User: The target is type I restriction endonuclease subunit M from Methylophilaceae.

Target sequence: MITATLKEHCDAHQLNITPFIDQYAYKQWGELSLDDIAANNDELNEVAGHVLGKYNLPTGEDIYIETSWSDVERYTVVMFCGER

Starting nanobody, numbered sequentially along the chain: QVQLVETGGGLVQAGGSLRLSCATSGFIFRLRSMGWYRQAPGKERELVASITAGGKTRYADSVKGRFTISRDNAKNTISLEMNSLKPDDTAVYYCNIIRRGSYDYDNWGQGTQVTVSS

Modelled complex:
Amino acid sequence: MITATLKEHCDAHQLNITPFIDQYAYKQWGELSLDDIAANNDELNEVAGHVLGKYNLPTGEDIYIETSWSDVERYTVVMFCGER
Amino acid sequence: QVQLVETGGGLVQAGGSLRLSCATSGFIFRLRSMGWYRQAPGKERELVASITAGGKTRYADSVKGRFTISRDNAKNTISLEMNSLKPDDTAVYYCNIIRRGSYDYDNWGQGTQVTVSS
Repeated sequence: MITATLKEHCDAHQLNITPFIDQYAYKQWGELSLDDIAANNDELNEVAGHVLGKYNLPTGEDIYIETSWSDVERYTVVMFCGER
Repeated sequence: QVQLVETGGGLVQAGGSLRLSCATSGFIFRLRSMGWYRQAPGKERELVASITAGGKTRYADSVKGRFTISRDNAKNTISLEMNSLKPDDTAVYYCNIIRRGSYDYDNWGQGTQVTVSS
């Protein structure tokens, strides 16, 4: 899932976020802090694990890719960092 | 809606022990990684111990071997057993859902004061 605001931005600037999604899928977390890298390491093998990636768009903004758990459903969201 | 209530702090002599407790509500506790943070005067709040939903624990180097985090999913609580306390452990202690990223929601309880005298 991608937020409406980020999708509008990417369409307007003809940005493709697939390379960031691919990095995330291969556990390349991008520009995370050391604390978030350590938290990802704790969470990777958990059924309810909370995993995060941070990336910089060519237009200069930072985005998150975040996988978490809501109720009974695991979800992944791509969003501007300020939308979180 | 998220509520976090810390208890168990107090004044203790160096080498002593304390057990902190955190009562939680307003979220699905069993699905969330939880942590204890502390903040000394003039310093930033820091993560001291964490426990995942599956029970995996991690500790800051300054407290390894002295502190033990645990969780009770039936009571929606986490605890911090603190042994061999040092004056440097003096701080307000807070529990929370593990904070992720450079920005997150601001759901802190009042905390519980731990003061370790020499």

All structures and changes in binding here are computed, not measured. In the first round, is T52S harmful or helpful?

Advisor: Harmful, the prediction suggests. The binder's Thr52, in CDR2, rests against the target's Asp42 and Glu46 and hydrogen bonds to Glu46. Serine keeps the hydroxyl but lacks the methyl group, which may cost packing, though the variant has no reliable pose to check.

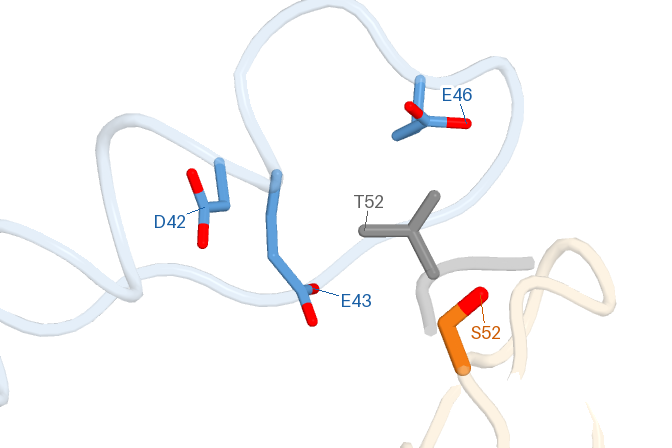
T52S beside target Asp42, Glu43 and Glu46, with the old side chain gray, the new one orange and target residues blue. The close-ups each come from a single predicted structure, whose polar contacts are dashed; the text follows the consensus of the predictions, so the two can differ.

User: With L31F, S33P and R58K, would the binder hold the target more firmly?

Advisor: No, less firmly, as modelled. In CDR1, Phe31 adds target Ser68 and Glu73 to leucine's contact with Trp69, but Pro33 loses serine's hydrogen bond to target Glu43. In CDR2, Lys58 preserves the salt bridge to target Asp42. No single mutation can be blamed.

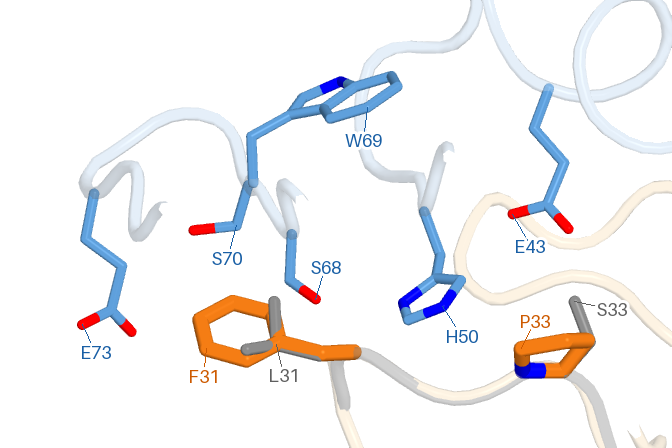
L31F and S33P near target Glu43, Ser68, Trp69 and Glu73.

User: Any binding benefit from T52N, R100N and G101H?

Advisor: None. They are a large predicted liability. The binder's Arg100, in CDR3, forms a salt bridge with target Asp36, hydrogen bonds to Asn40 and lies against Ala39, His50 and Leu52. Short, neutral asparagine probably cannot replace it, but the pose is uncertain and the other mutations may contribute.

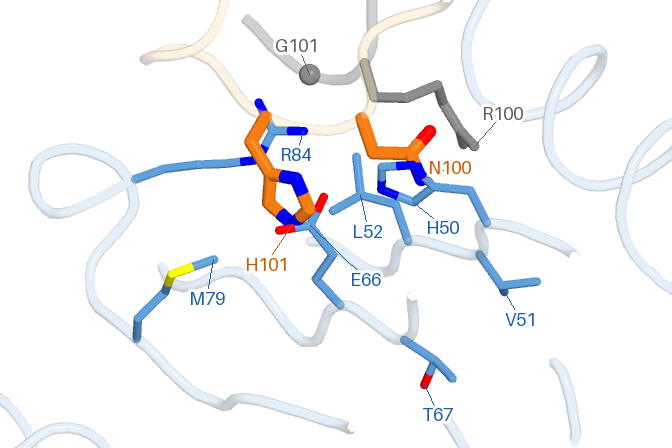
R100N and G101H near target His50, Leu52, Glu66 and Arg84.

User: Does K56R improve complementarity at the interface?

Advisor: No, predicted binding worsens. Lys56 in CDR2 forms a salt bridge with target Asp42, whereas arginine pairs with Glu46. The binder's Thr52 loses its hydrogen bond to that glutamate, so the longer side chain may disturb its neighbour.

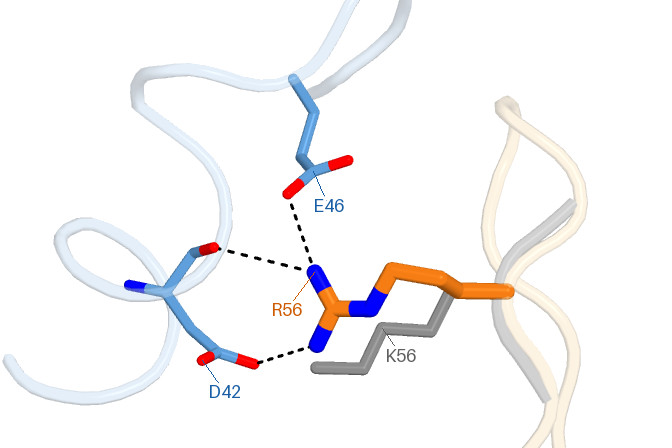
K56R with target Asp42 and Glu46.

User: Is S102D harmful or helpful?

Advisor: Helpful, by the prediction. Ser102 in CDR3 hydrogen bonds to target Tyr64 through both backbone and side chain. Aspartate keeps the backbone bond and trades the other for a salt bridge with target Lys54, which probably explains the gain. This variant becomes the parent sequence.

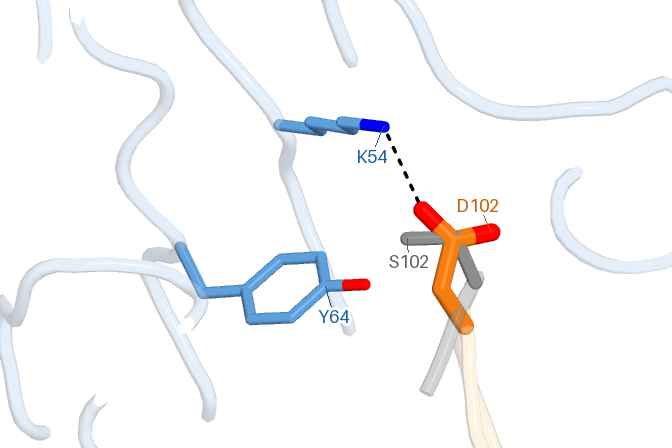
S102D with target Lys54 and Tyr64.

User: Would adding G101D give a firmer hold?

Advisor: No, a far weaker one is expected. The backbone of the binder's Gly101 hydrogen bonds to target Asp36. The new carboxylate might be repelled by that residue and by the binder's own Asp102, but no dependable pose emerges to show it.

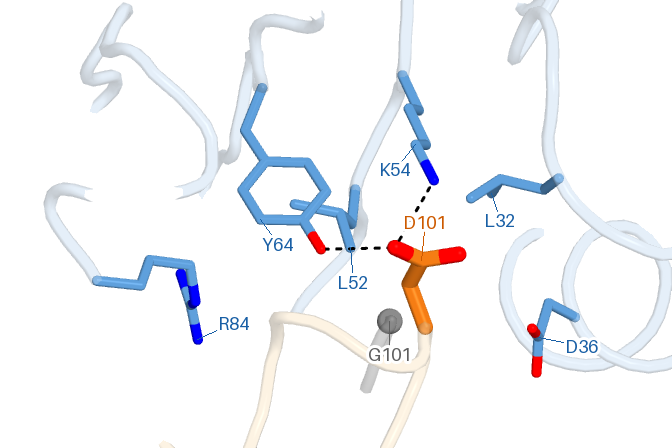
G101D among target Asp36, Lys54, Tyr64 and Arg84.

User: Is there any binding benefit from R100Y?

Advisor: None. It is a severe liability in the prediction, and the binder cannot be placed with confidence. A rigid, neutral ring seems a poor substitute for arginine, which pairs with target Asp36 and hydrogen bonds to Asn40 and the backbones of Asp36 and His50.

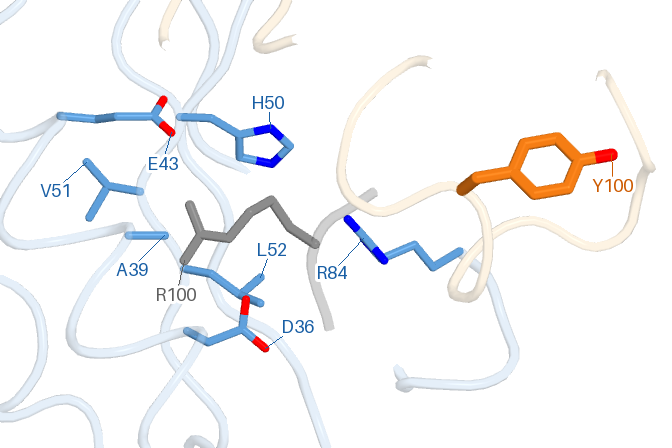
R100Y near target Asp36, Ala39, His50 and Leu52.

User: Does R58T improve the fit to the target?

Advisor: No, computed binding worsens. The binder's Arg58 leans on target Asp42 and forms a salt bridge with it, while threonine makes no lasting contact. The nearby backbone bond from binder Gly54 to target Glu46 also goes, suggesting that CDR2 loosens from this acidic patch.

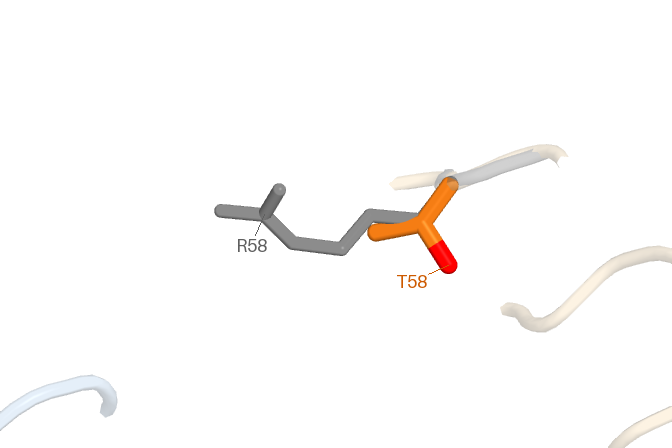
R58T, with no target residue close enough to draw.

User: Are G101D and Y103R together harmful or helpful?

Advisor: Harmful, as modelled. The binder shifts, and Asp101 adds a salt bridge to target Lys54 and a hydrogen bond to Tyr64, but sits near the like-charged Asp36. Where the binder's Tyr103 only grazes target Arg84, Arg103 approaches the positive Lys54. These repulsions may outweigh the gains.

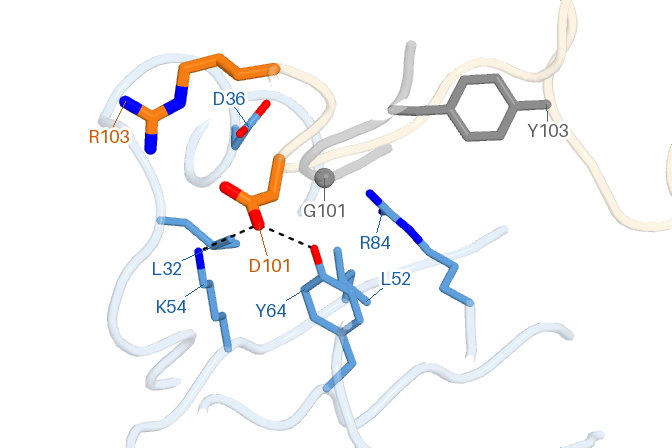
G101D and Y103R with target Asp36, Lys54, Tyr64 and Arg84.

User: With S33Y, would the binder grip more firmly?

Advisor: No, far less firmly, according to the prediction. Ser33 in CDR1 hydrogen bonds to target Glu43. Tyrosine bonds to Asp42 instead and presses against Ala39 and Glu43, while binder Ile28 and Leu31 lose contact with target Asp71 and Trp69. The bulky ring may push the loop out of place.

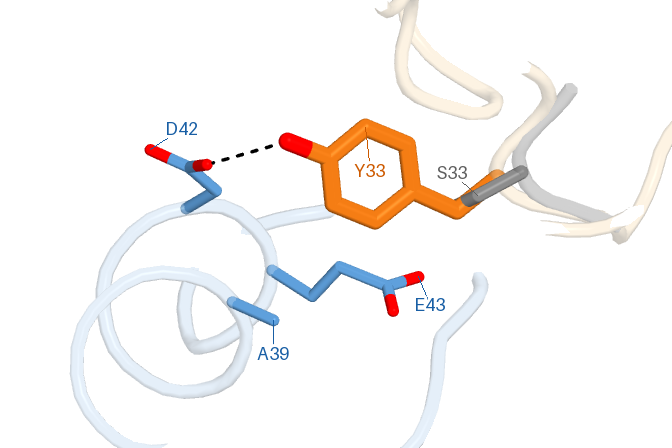
S33Y beside target Ala39, Asp42 and Glu43.

User: Any benefit from T52I?

Advisor: None. Predicted binding falls sharply. In the parent sequence, Thr52 touches target Glu43 and hydrogen bonds to Glu46. Isoleucine touches both but offers no hydrogen bond, and a larger, oily group probably sits badly against these carboxylates.

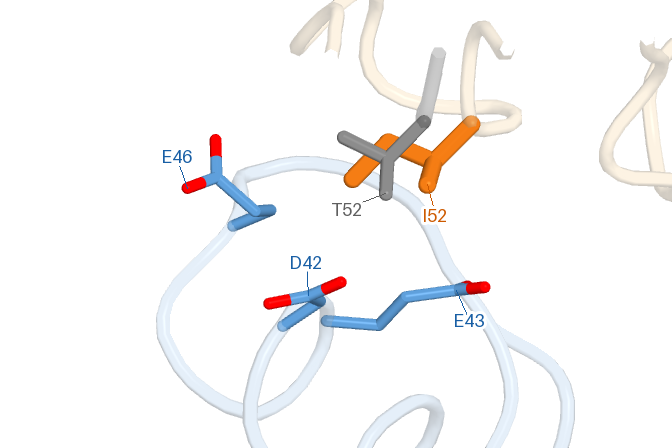
T52I beside target Asp42, Glu43 and Glu46.

User: Does G101N improve complementarity?

Advisor: No, modelled binding is much worse, with no trustworthy pose. Asparagine is neutral, so charge cannot be the whole difficulty at binder position 101. In this parent sequence, the loop may rely on glycine's flexibility to make its backbone bond to target Asp36.

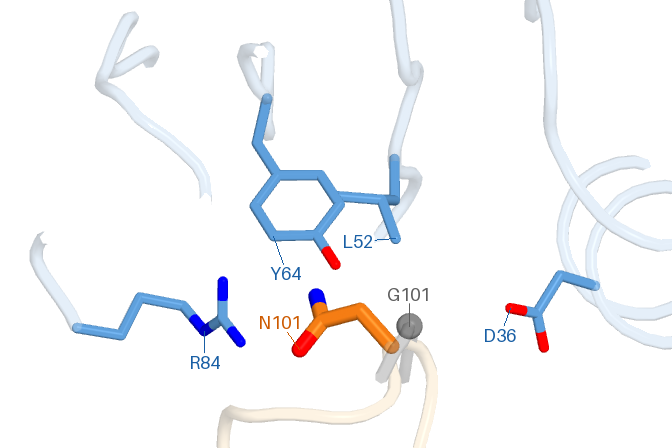
G101N among target Asp36, Leu52, Tyr64 and Arg84.

User: Is R99Q with Y103R harmful or helpful?

Advisor: Harmful, the calculation indicates. In CDR3, Arg99 has no stable target contact, and Gln99 merely brushes target Asp36. Arg103 goes beyond tyrosine's light touch, making backbone hydrogen bonds to target Tyr64 and Arg84 and resting on Gly82. These contacts don't explain the loss.

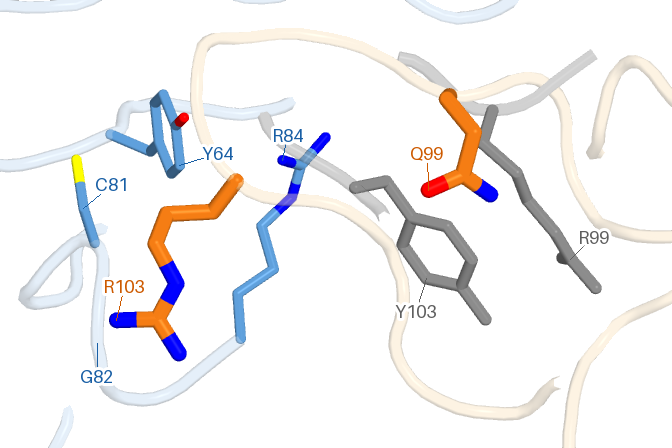
R99Q and Y103R with target Tyr64, Cys81, Gly82 and Arg84.

User: Would T52S with R99Q hold the target more firmly?

Advisor: Yes, a firmer hold is predicted, and both join S102D in the parent sequence. Neither new residue contacts the target steadily, so threonine's bond to target Glu46 is gone. The binder shifts, and in CDR1 Ile28 moves from target Asp71 to Tyr75, Arg30 pairs with target Glu73, and Leu31 meets target Ser68. The gain may come from this repositioning. Both mutations appear in earlier losing variants, so neither can take the credit alone.

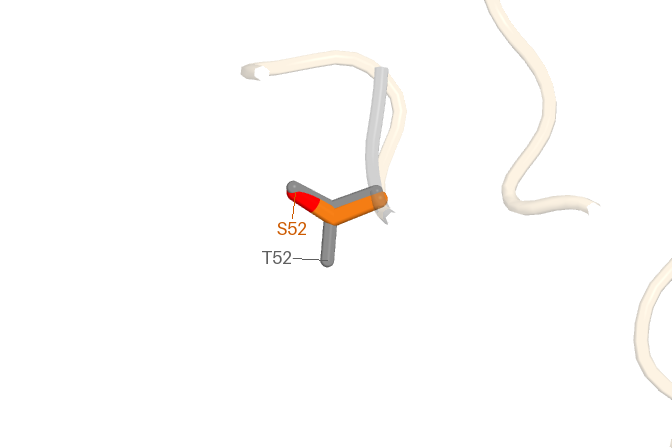
T52S, with no target residue within drawing distance.

User: Any binding benefit from A53P, G101D and Y103R?

Advisor: None. They carry a heavy predicted cost. In CDR2, Ala53 skims target Ala48, whereas proline lies against Glu43 and Val47. The pose moves, with Asp101 pairing with target Lys54, and Arg103 pairing with target Glu66 but nearing the positive Arg84. Binder Arg100 and Asp102 lose their salt bridges to target Asp36 and Lys54, which may contribute to the drop.

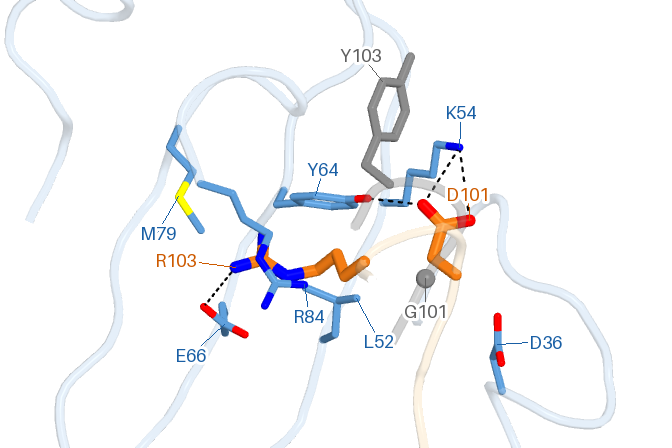
G101D and Y103R near target Asp36, Lys54, Glu66 and Arg84.

User: Do L31R, R100Y and Y103R make the interface more complementary?

Advisor: No, binding is expected to be far worse, and the pose is unresolved. In the parent sequence, Leu31 nestles against target Ser68, Ser70, Glu73 and Tyr75, and Tyr103 against target Tyr64, Cys81 and Gly82. Both contacts are at risk, but R100Y is a likely culprit, given its earlier effect alone.

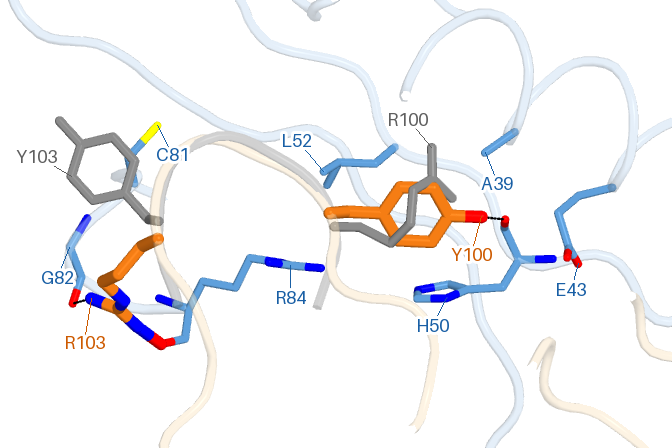
R100Y and Y103R near target Ala39, His50, Leu52 and Arg84.

User: Is the combination of G101D, D102S and Y103R harmful or helpful?

Advisor: Helpful, in the prediction, and it becomes the parent sequence. Asp101 takes over the salt bridge to target Lys54 from Asp102, touches target Leu32 and hydrogen bonds to Tyr64, despite lying near Asp36. Binder positions 102 and 103 lose their steady contacts, and Arg100 now pairs with target Glu43 instead of Asp36. Every losing variant with Asp101 also carries Asp102, which suggests that this site suits one acidic residue but not two in a row.

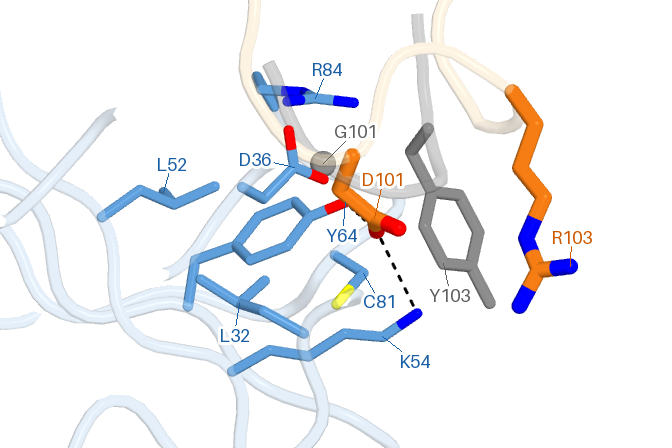
G101D and Y103R with target Leu32, Asp36, Lys54 and Tyr64.

User: With S33N, R100Y and Y105H, would the binder hold on more firmly?

Advisor: No, much less firmly, as computed, and without a credible pose. The binder's Ser33 and its CDR3 residue Tyr105 only graze target Glu43 and Arg84, respectively, while Arg100 is deeply engaged. Losing the arginine probably matters most, although this round doesn't isolate it.

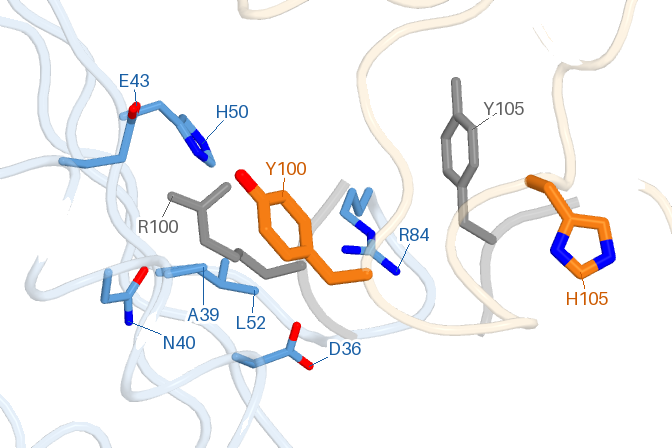
R100Y and Y105H near target Asp36, Asn40, Glu43 and Arg84.

User: Which design is best overall, and what does this target want from a binder?

Advisor: The best carries T52S, R99Q, G101D and Y103R, with position 102 back to serine. It is predicted to bind far better than the starting nanobody, with moderate confidence in the modelled interface.

Final sequence: QVQLVETGGGLVQAGGSLRLSCATSGFIFRLRSMGWYRQAPGKERELVASISAGGKTRYADSVKGRFTISRDNAKNTISLEMNSLKPDDTAVYYCNIIQRDSRDYDNWGQGTQVTVSS

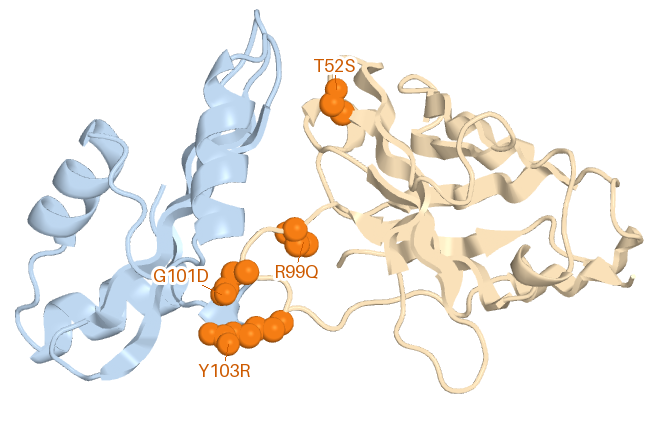
The whole final complex, with the target pale blue, the binder pale orange and side chains that differ from the start as orange spheres.

The predictions favor an interface carried by CDR3 and CDR1. Binder position 100 calls for arginine, whose long chain lies along target Asp36, Ala39 and Leu52 while its charged tip reaches Asn40 and Glu43. Beside it, they favor a single aspartate facing target Lys54, either at 102 or, in the best design, at 101 together with Ser102 and Arg103.

In CDR1, the favored design sets hydrophobic Ile28 and Leu31 against the target surface around Tyr75, positive Arg30 against target Glu73, and Arg32 against target His50, though none of these is tested alone. CDR2 ends up contributing the small Ala53 against target Ala48. In the earlier pose, it does best with Lys56 and Arg58 both paired with target Asp42.

The predictions argue against replacing binder Arg100, placing aspartates at both 101 and 102, or putting a bulky ring at 33 or isoleucine at 52. They also favor judging mutations in context, since T52S and G101D each lower predicted binding alone, yet both belong to the best design.